# Designing a minibinder for a Rep protein WH1 domain

The target surface in question joins a set of strands near the N-terminus to a helical patch of leucines, threonines and basic side chains. It belongs to an initiator Rep protein WH1 domain-containing protein from Bacillota.

Target: MVYVIIHENGQVEIRLNEDLATHLLGLKNHYTQHLLIDTTKLKSRYSILLYKLMRECDKDKGKSISILQGTPEEFKEWLGAPENYDYNRLKENILKKAVEEINLKIEDMDLEILQGRYGRKVVQVEIHNNWTVQRATQENKEYVESILTHDWLKGDSK

Starting binder, 87 residues: DSVEIDGDKLRVIVDIPFDLSSDDNEDDKENLKFIAENIMEHVAEMPQIRDVTLIFNFPKQPSSQIIRDLVSTVVTKWRQIIAARNQ

Predicted structure:
């Protein structure tokens, strides 16, 4: 059963109901709910796709940094970018904007774009997720230590 | 934006930042479609959910064609979900 309500304030409401669901004993999946919450914050399909790709990288790794690596053409394929985009358009219109949106809106991601060149041509792209619980804790510890050590050590060590 | 689950009920409120009062921005239409499809894909992964309320907040009322396309996207996914549950 489907109801659509169009409100005067620019709100569109869609109500969906399954009238006879006799077999639905579903377990709540906190991972699925977390992904829905996060992806609902993202308003570009490129941001949503990049977010999902980065979560797949994090899922298989117990390390401090997760890295999504590929060629410019692979990134175009993965994100569904226009086929006629050169790397500069891919980077400026898609990658940078997606990374910026994710970093602004997703609390446990801190993405960085790195690129490898051969001559003037970019031949490799890496997206690094630098966020970890351990990194966040280490950065706080380093900040506190720098304040205390600076007062006692006198001078700048690097 | 909000996502609330209460038993078998899901309520999603989505703030859409695009002006879709006209039908002339293909990128914004593709983003709206993708947002709706993504929500419904997550609904498919939660078989306990029997009631879904989606609320899309637009800066201006969307065109009639945009509303029809949004509803069609959501309803098509919902019917696929229900069909899969009955297998």
């Amino acid at each position: 059963m489907v109801y659509v309500i169009i409100h005067e304030n620019g709100q569109v409401e869609i109500r969906l109901n399954e009238d006879l669901a006799t077999h639905l004993l579903g377990l709540k999946n906190h991972y699925t709910q977390h992904l829905l919450i996060d992806t609902t914050k993202l308003k570009s399909r490129y941001s949503i796709l990049l977010y999902k790709l980065m979560r797949e990288c994090d899922k298989d790794k117990g390390k401090s940094i997760s890295i999504l690596q590929g060629t410019p053409e692979e990134f175009k394929e993965w994100l569904g970018a226009p086929e006629n985009y050169d790397y500069n358009r891919l980077k400026e219109n898609i990658l940078k904007k997606a990374v910026e949106e994710i970093n602004l809106k997703i609390e446990d991601m801190d993405l960085e774009i790195l690129q490898g060149r051969y001559g003037r041509k970019v031949v490799q792209v890496e997206i690094h997720n630098n966020w970890t619980v351990q990194r966040a804790t280490q950065e706080n510890k380093e900040y506190v230590e720098s304040i205390l050590t600076h007062d006692w050590l006198k001078g700048d060590s690097k | 934006d909000s996502v609330e689950i209460d038993g078998d009920k899901l309520r999603v409120i989505v703030d859409i930042p695009f002006d879709l009062s006209s039908d002339d921005n293909e990128d914004d239409k593709e983003n709206l479609k993708f947002i709706a499809e993504n929500i419904m894909e997550h609904v498919a992964e939660m078989p306990q959910i029997r009631d879904v309320t989606l609320i899309f907040n637009f800066p201006k009322q969307p065109s009639s064609q945009i509303i029809r396309d949004l509803v069609s996207t959501v309803v098509t996914k919902w019917r696929q979900i229900i069909a899969a549950r009955n297998q």

The binder's third strand pairs with the target's backbone from G10 to E18. Its first helix lies across the helical patch, from target T32 to K52, and its second helix covers target V2, V4, I14 and L16. All structures and binding outcomes here are computed predictions, not measurements. Each variant carries binder swaps made on the running best and is compared with it.

## The helical patch and the paired strands

The first variant combines N31→D and H42→N, and predicted binding is essentially unchanged. D31 keeps the hydrogen bond to the backbone of target R45 and gains a salt bridge with its side chain, but leaves target S44. The smaller N42 still touches target T32 and L36 but not L35. The starting design remains the running best.

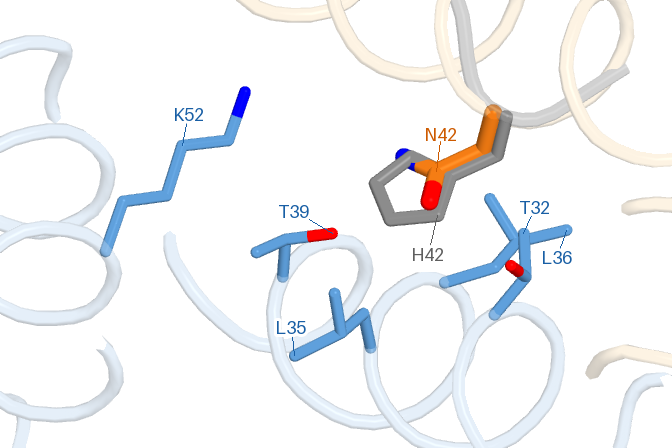
H42→N near target T32, L35, L36, T39 and K52, with the old side chain gray, the new one orange and target residues blue. Here and below, any dashes link polar atoms that lie close in one sampled model; the description keeps to bonds found in a majority of the models.

With R50→A and V74→I, predicted binding is greatly improved. A50 gives up contact with target A21 but keeps its backbone pairing with target E18, while binder D51 loses a hydrogen bond to target N17. I74 meets target I14 and L16 as valine did, and its extra carbon may fill that hydrophobic site better. Neither swap can be credited alone, and both are carried forward.

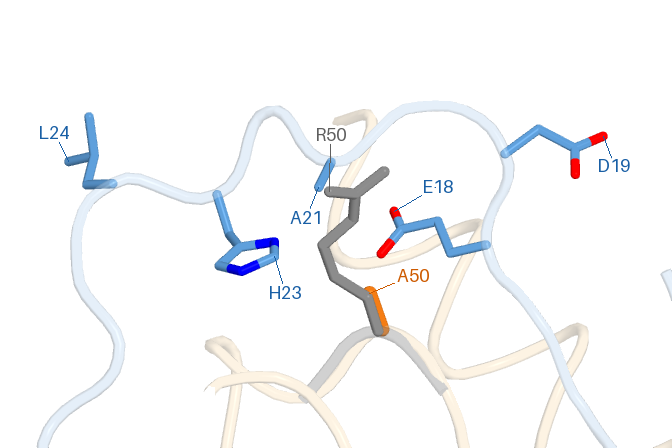
R50→A beside target E18, D19, A21, H23 and L24.

D27→Q with F56→L is predicted to be very harmful. The complex can no longer be modelled reliably, so the new contacts are unknown. D27 forms a salt bridge with target R45, which neutral glutamine cannot do, and F56 pairs with target V12 through its backbone. Either swap could be responsible.

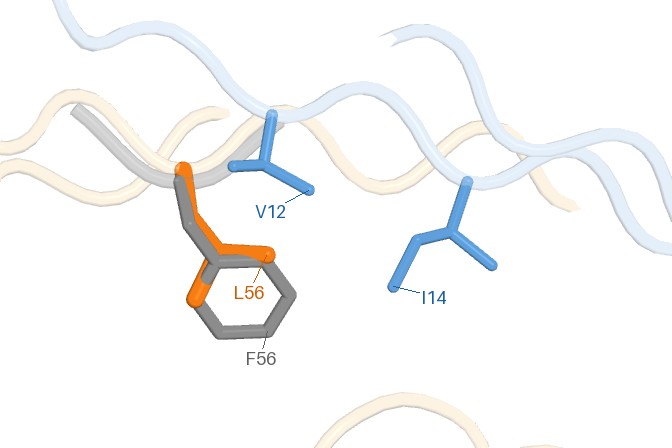
F56→L beside target V12 and I14.

Pairing D27→G with E45→D gives a much poorer predicted binder. Glycine loses the salt bridge to target R45 and may loosen the helix, whereas binder position 45 only grazes target T32 with either acid. Both variants lacking D27 fare badly, suggesting that its charge matters, though neither isolates it.

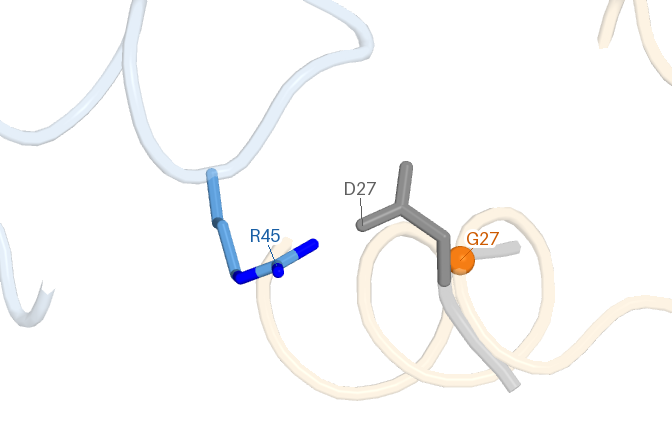
D27→G beside target R45.

## Loops and contacts around target T32 to R45

D1→S and A50→R together sharply reduce predicted binding, and no dependable bound arrangement emerges. D1 touches target T40 and forms a salt bridge with target K43, a charge pairing unavailable to serine. Arginine at binder position 50 undoes part of the earlier gain's pair of swaps, but the starting design docks with it, so it is unlikely to be the whole explanation.

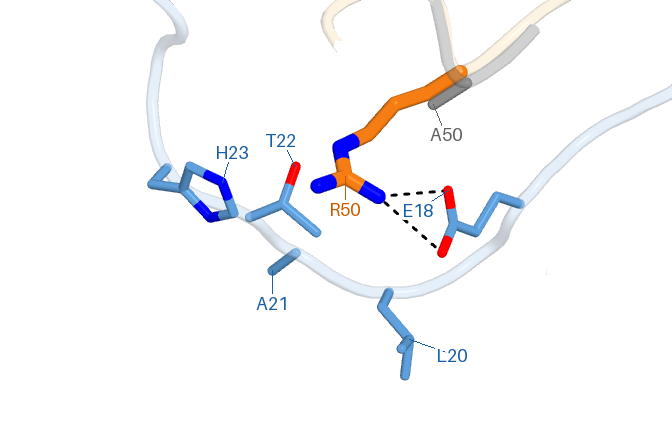
A50→R near target E18, L20, A21, T22 and H23.

The variant with V3→I and E30→K is predicted to bind more weakly. I3 keeps target L36 and I37 and also reaches T40. K30, however, puts a positive charge beside target R45, and repulsion is the likely cost. Binder M46 also loses contact with target T32.

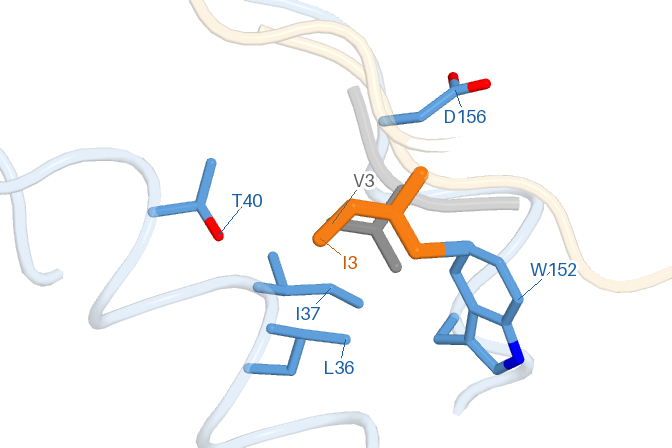
V3→I near target L36, I37, T40, W152 and D156.

E45→K alone reduces predicted binding. Both side chains merely brush target T32, and binder V14 and H42 even gain contacts with target T40 and T32, respectively. The contacts do not explain this result.

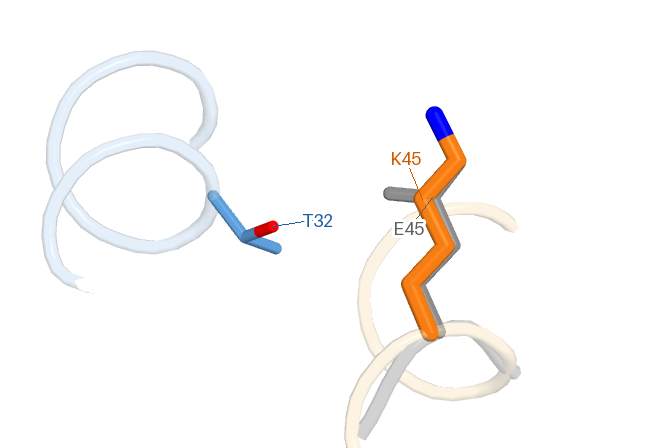
E45→K beside target T32.

M46→N plus F56→H is predicted to be severely harmful. N46 largely loses methionine's packing against target T32. H56 keeps the backbone pairing with target V12 and adds a hydrogen bond there, while binder L70 loses target I14. Both swaps make hydrophobic positions more polar, which may disturb packing at the interface or within the binder.

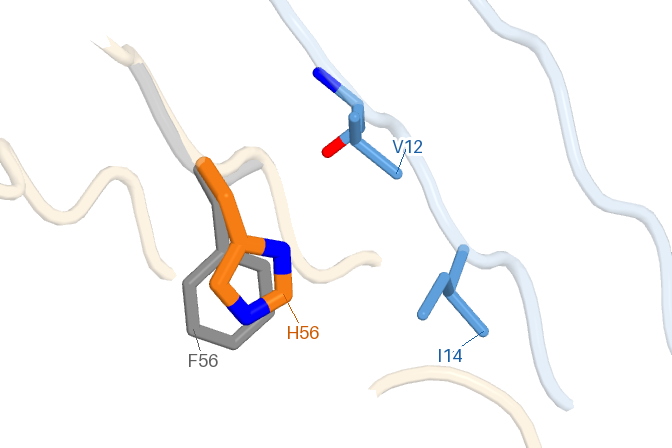
F56→H beside target V12 and I14.

## The binder's two helices

S64→P with I82→V improves predicted binding. Neither residue at position 64 makes lasting contact with the target, and V82 rests on target E18 as isoleucine did. Binder H42 gains contact with target T32. Proline might steady the start of the second helix, but the cause is unclear. Both swaps join the running best.

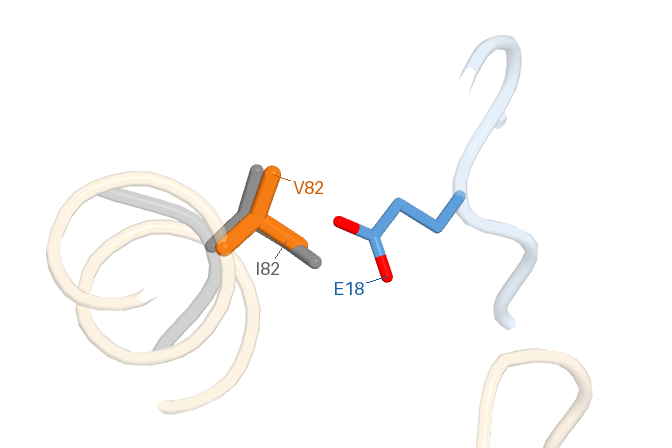
I82→V beside target E18.

H42→F, made alone, yields a better predicted binder. Phenylalanine retains histidine's contacts with target T32, L35 and L36 and extends to K52. A larger, nonpolar ring plausibly suits the leucines and the hydrocarbon stem of that lysine. F42 is carried forward.

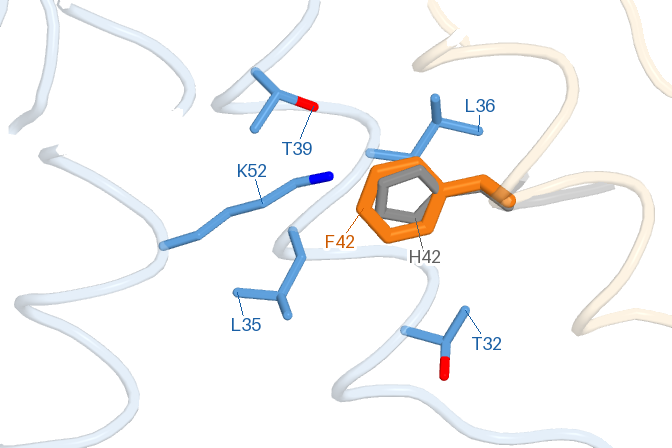
H42→F among target T32, L35, L36, T39 and K52.

Combining N31→D with I35→M reduces predicted binding. D31 again forms a salt bridge with target R45, this time keeping S44, and M35 lies against target K43 as isoleucine did. Since D31 appeared in a neutral variant earlier, the more flexible methionine is a suspect, but the contacts do not settle it.

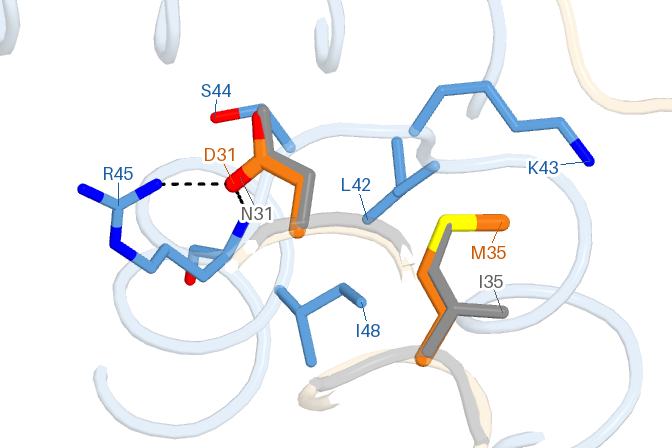
N31→D and I35→M near target L42, K43, S44, R45 and I48.

F42→H with T53→I is predicted to weaken binding. Histidine gives up target K52, while I53 adds target R15 to its contact with E13. The loss is consistent with undoing the isolated gain from phenylalanine, and the separate effect of I53 is unknown.

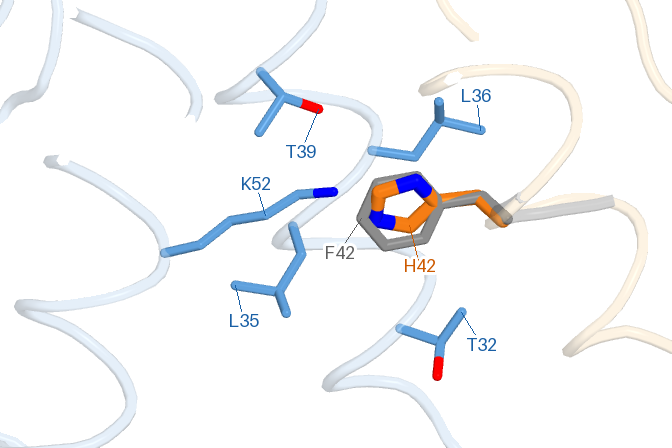
F42→H among target T32, L35, L36, T39 and K52.

## The paired strands and their flanks

F56→L and L70→T are predicted to be harmless together. L56 preserves the backbone pairing with target V12. T70 no longer holds contact with target I14, while binder V14, F18 and F42 pick up contacts on the helical patch. Tolerance of leucine here points toward D27→Q as the trouble in the earlier pair. The running best stays the same.

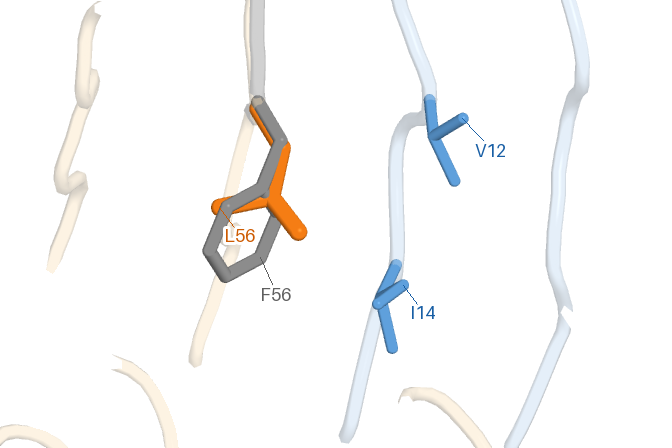
F56→L next to target V12 and I14.

With D15→R and L54→D, the binder is predicted to bind far more weakly. R15 loses the backbone hydrogen bond to target K43. D54 still pairs with the backbone of target I14 but brings a charge near that hydrophobic residue. The binder shifts, and its D1, L10 and P17 lose their contacts with target K43 or L36. Either charge change could drive this.

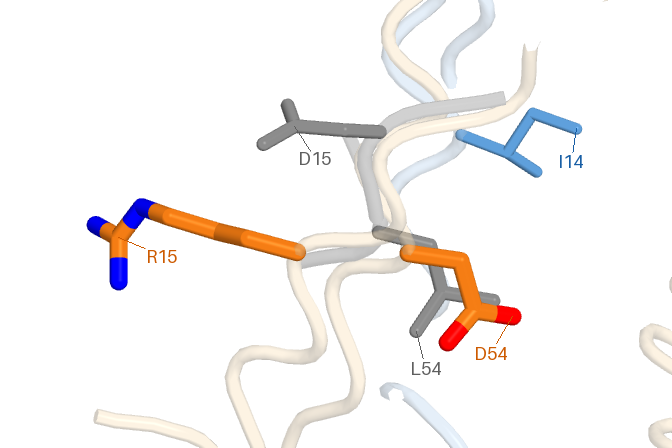
L54→D and D15→R, with target I14 shown.

Q61→E and R85→H leave predicted binding about the same. Position 61 skims target I6 and G10 either way. H85 trades the salt bridge with target E18 for packing on target L20, while binder D51 regains target N17 and F56 reaches target I14. That salt bridge therefore looks replaceable. Neither swap is kept.

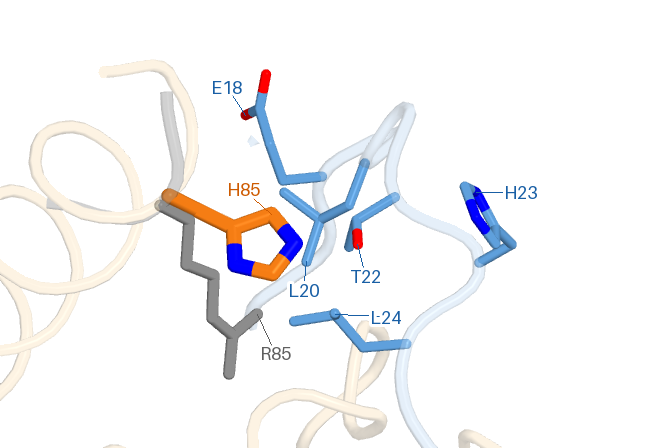
R85→H near target E18, L20, T22, H23 and L24.

D1→E with A50→V makes a poorer predicted binder. E1 retains the salt bridge with target K43, and V50 keeps its backbone pairing with target E18 while adding contact with A21. The contacts offer no clear cause, although arginine at this position also touches A21 and also ranks below designs with alanine.

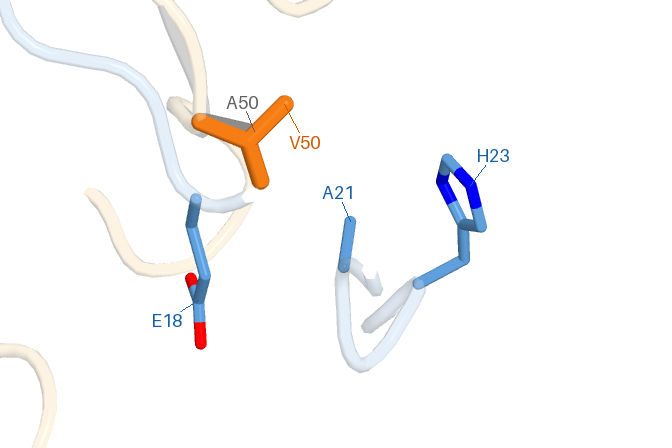
A50→V near target E18, A21 and H23.

## The whole interface

The best design carries R50→A, V74→I, S64→P, I82→V and H42→F. It is predicted to bind far more tightly than the start, with a confidently modelled interface.

Final binder: DSVEIDGDKLRVIVDIPFDLSSDDNEDDKENLKFIAENIMEFVAEMPQIADVTLIFNFPKQPSPQIIRDLVSTIVTKWRQIVAARNQ

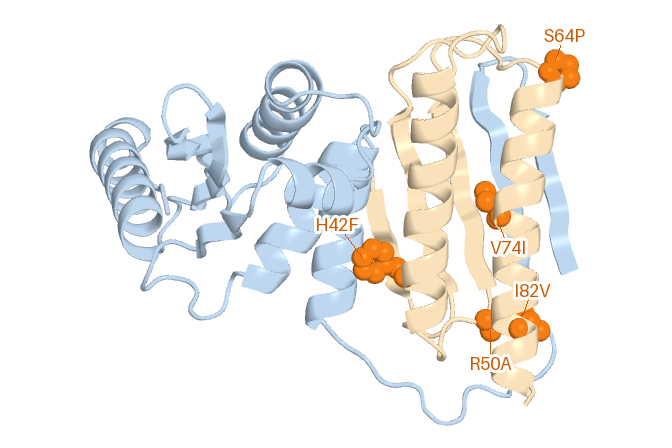
The final complex, with the target pale blue, the binder pale orange and the changed side chains as orange spheres.

The predictions favor a binder that pairs its backbone with target G10, V12, I14, L16 and E18, then covers the neighboring hydrophobic residues with side chains such as I67, V71, I74 and W78. Binder positions 54 and 56 fare best when nonpolar, with leucine tolerated at 56, and alanine is the best-supported choice at 50.

On the helical patch, the clearest predicted preference is for phenylalanine at binder position 42, against target T32, L35, L36 and K52. Binder F34, I35 and M46 supply further packing. Target K43 and R45 appear to want acidic partners, here binder D1, D27 and E30. The predictions argue against removing those acids, placing positive charge at binder positions 15, 30 or 45, or making hydrophobic positions 46, 54 and 56 polar, though most of this evidence comes from paired swaps.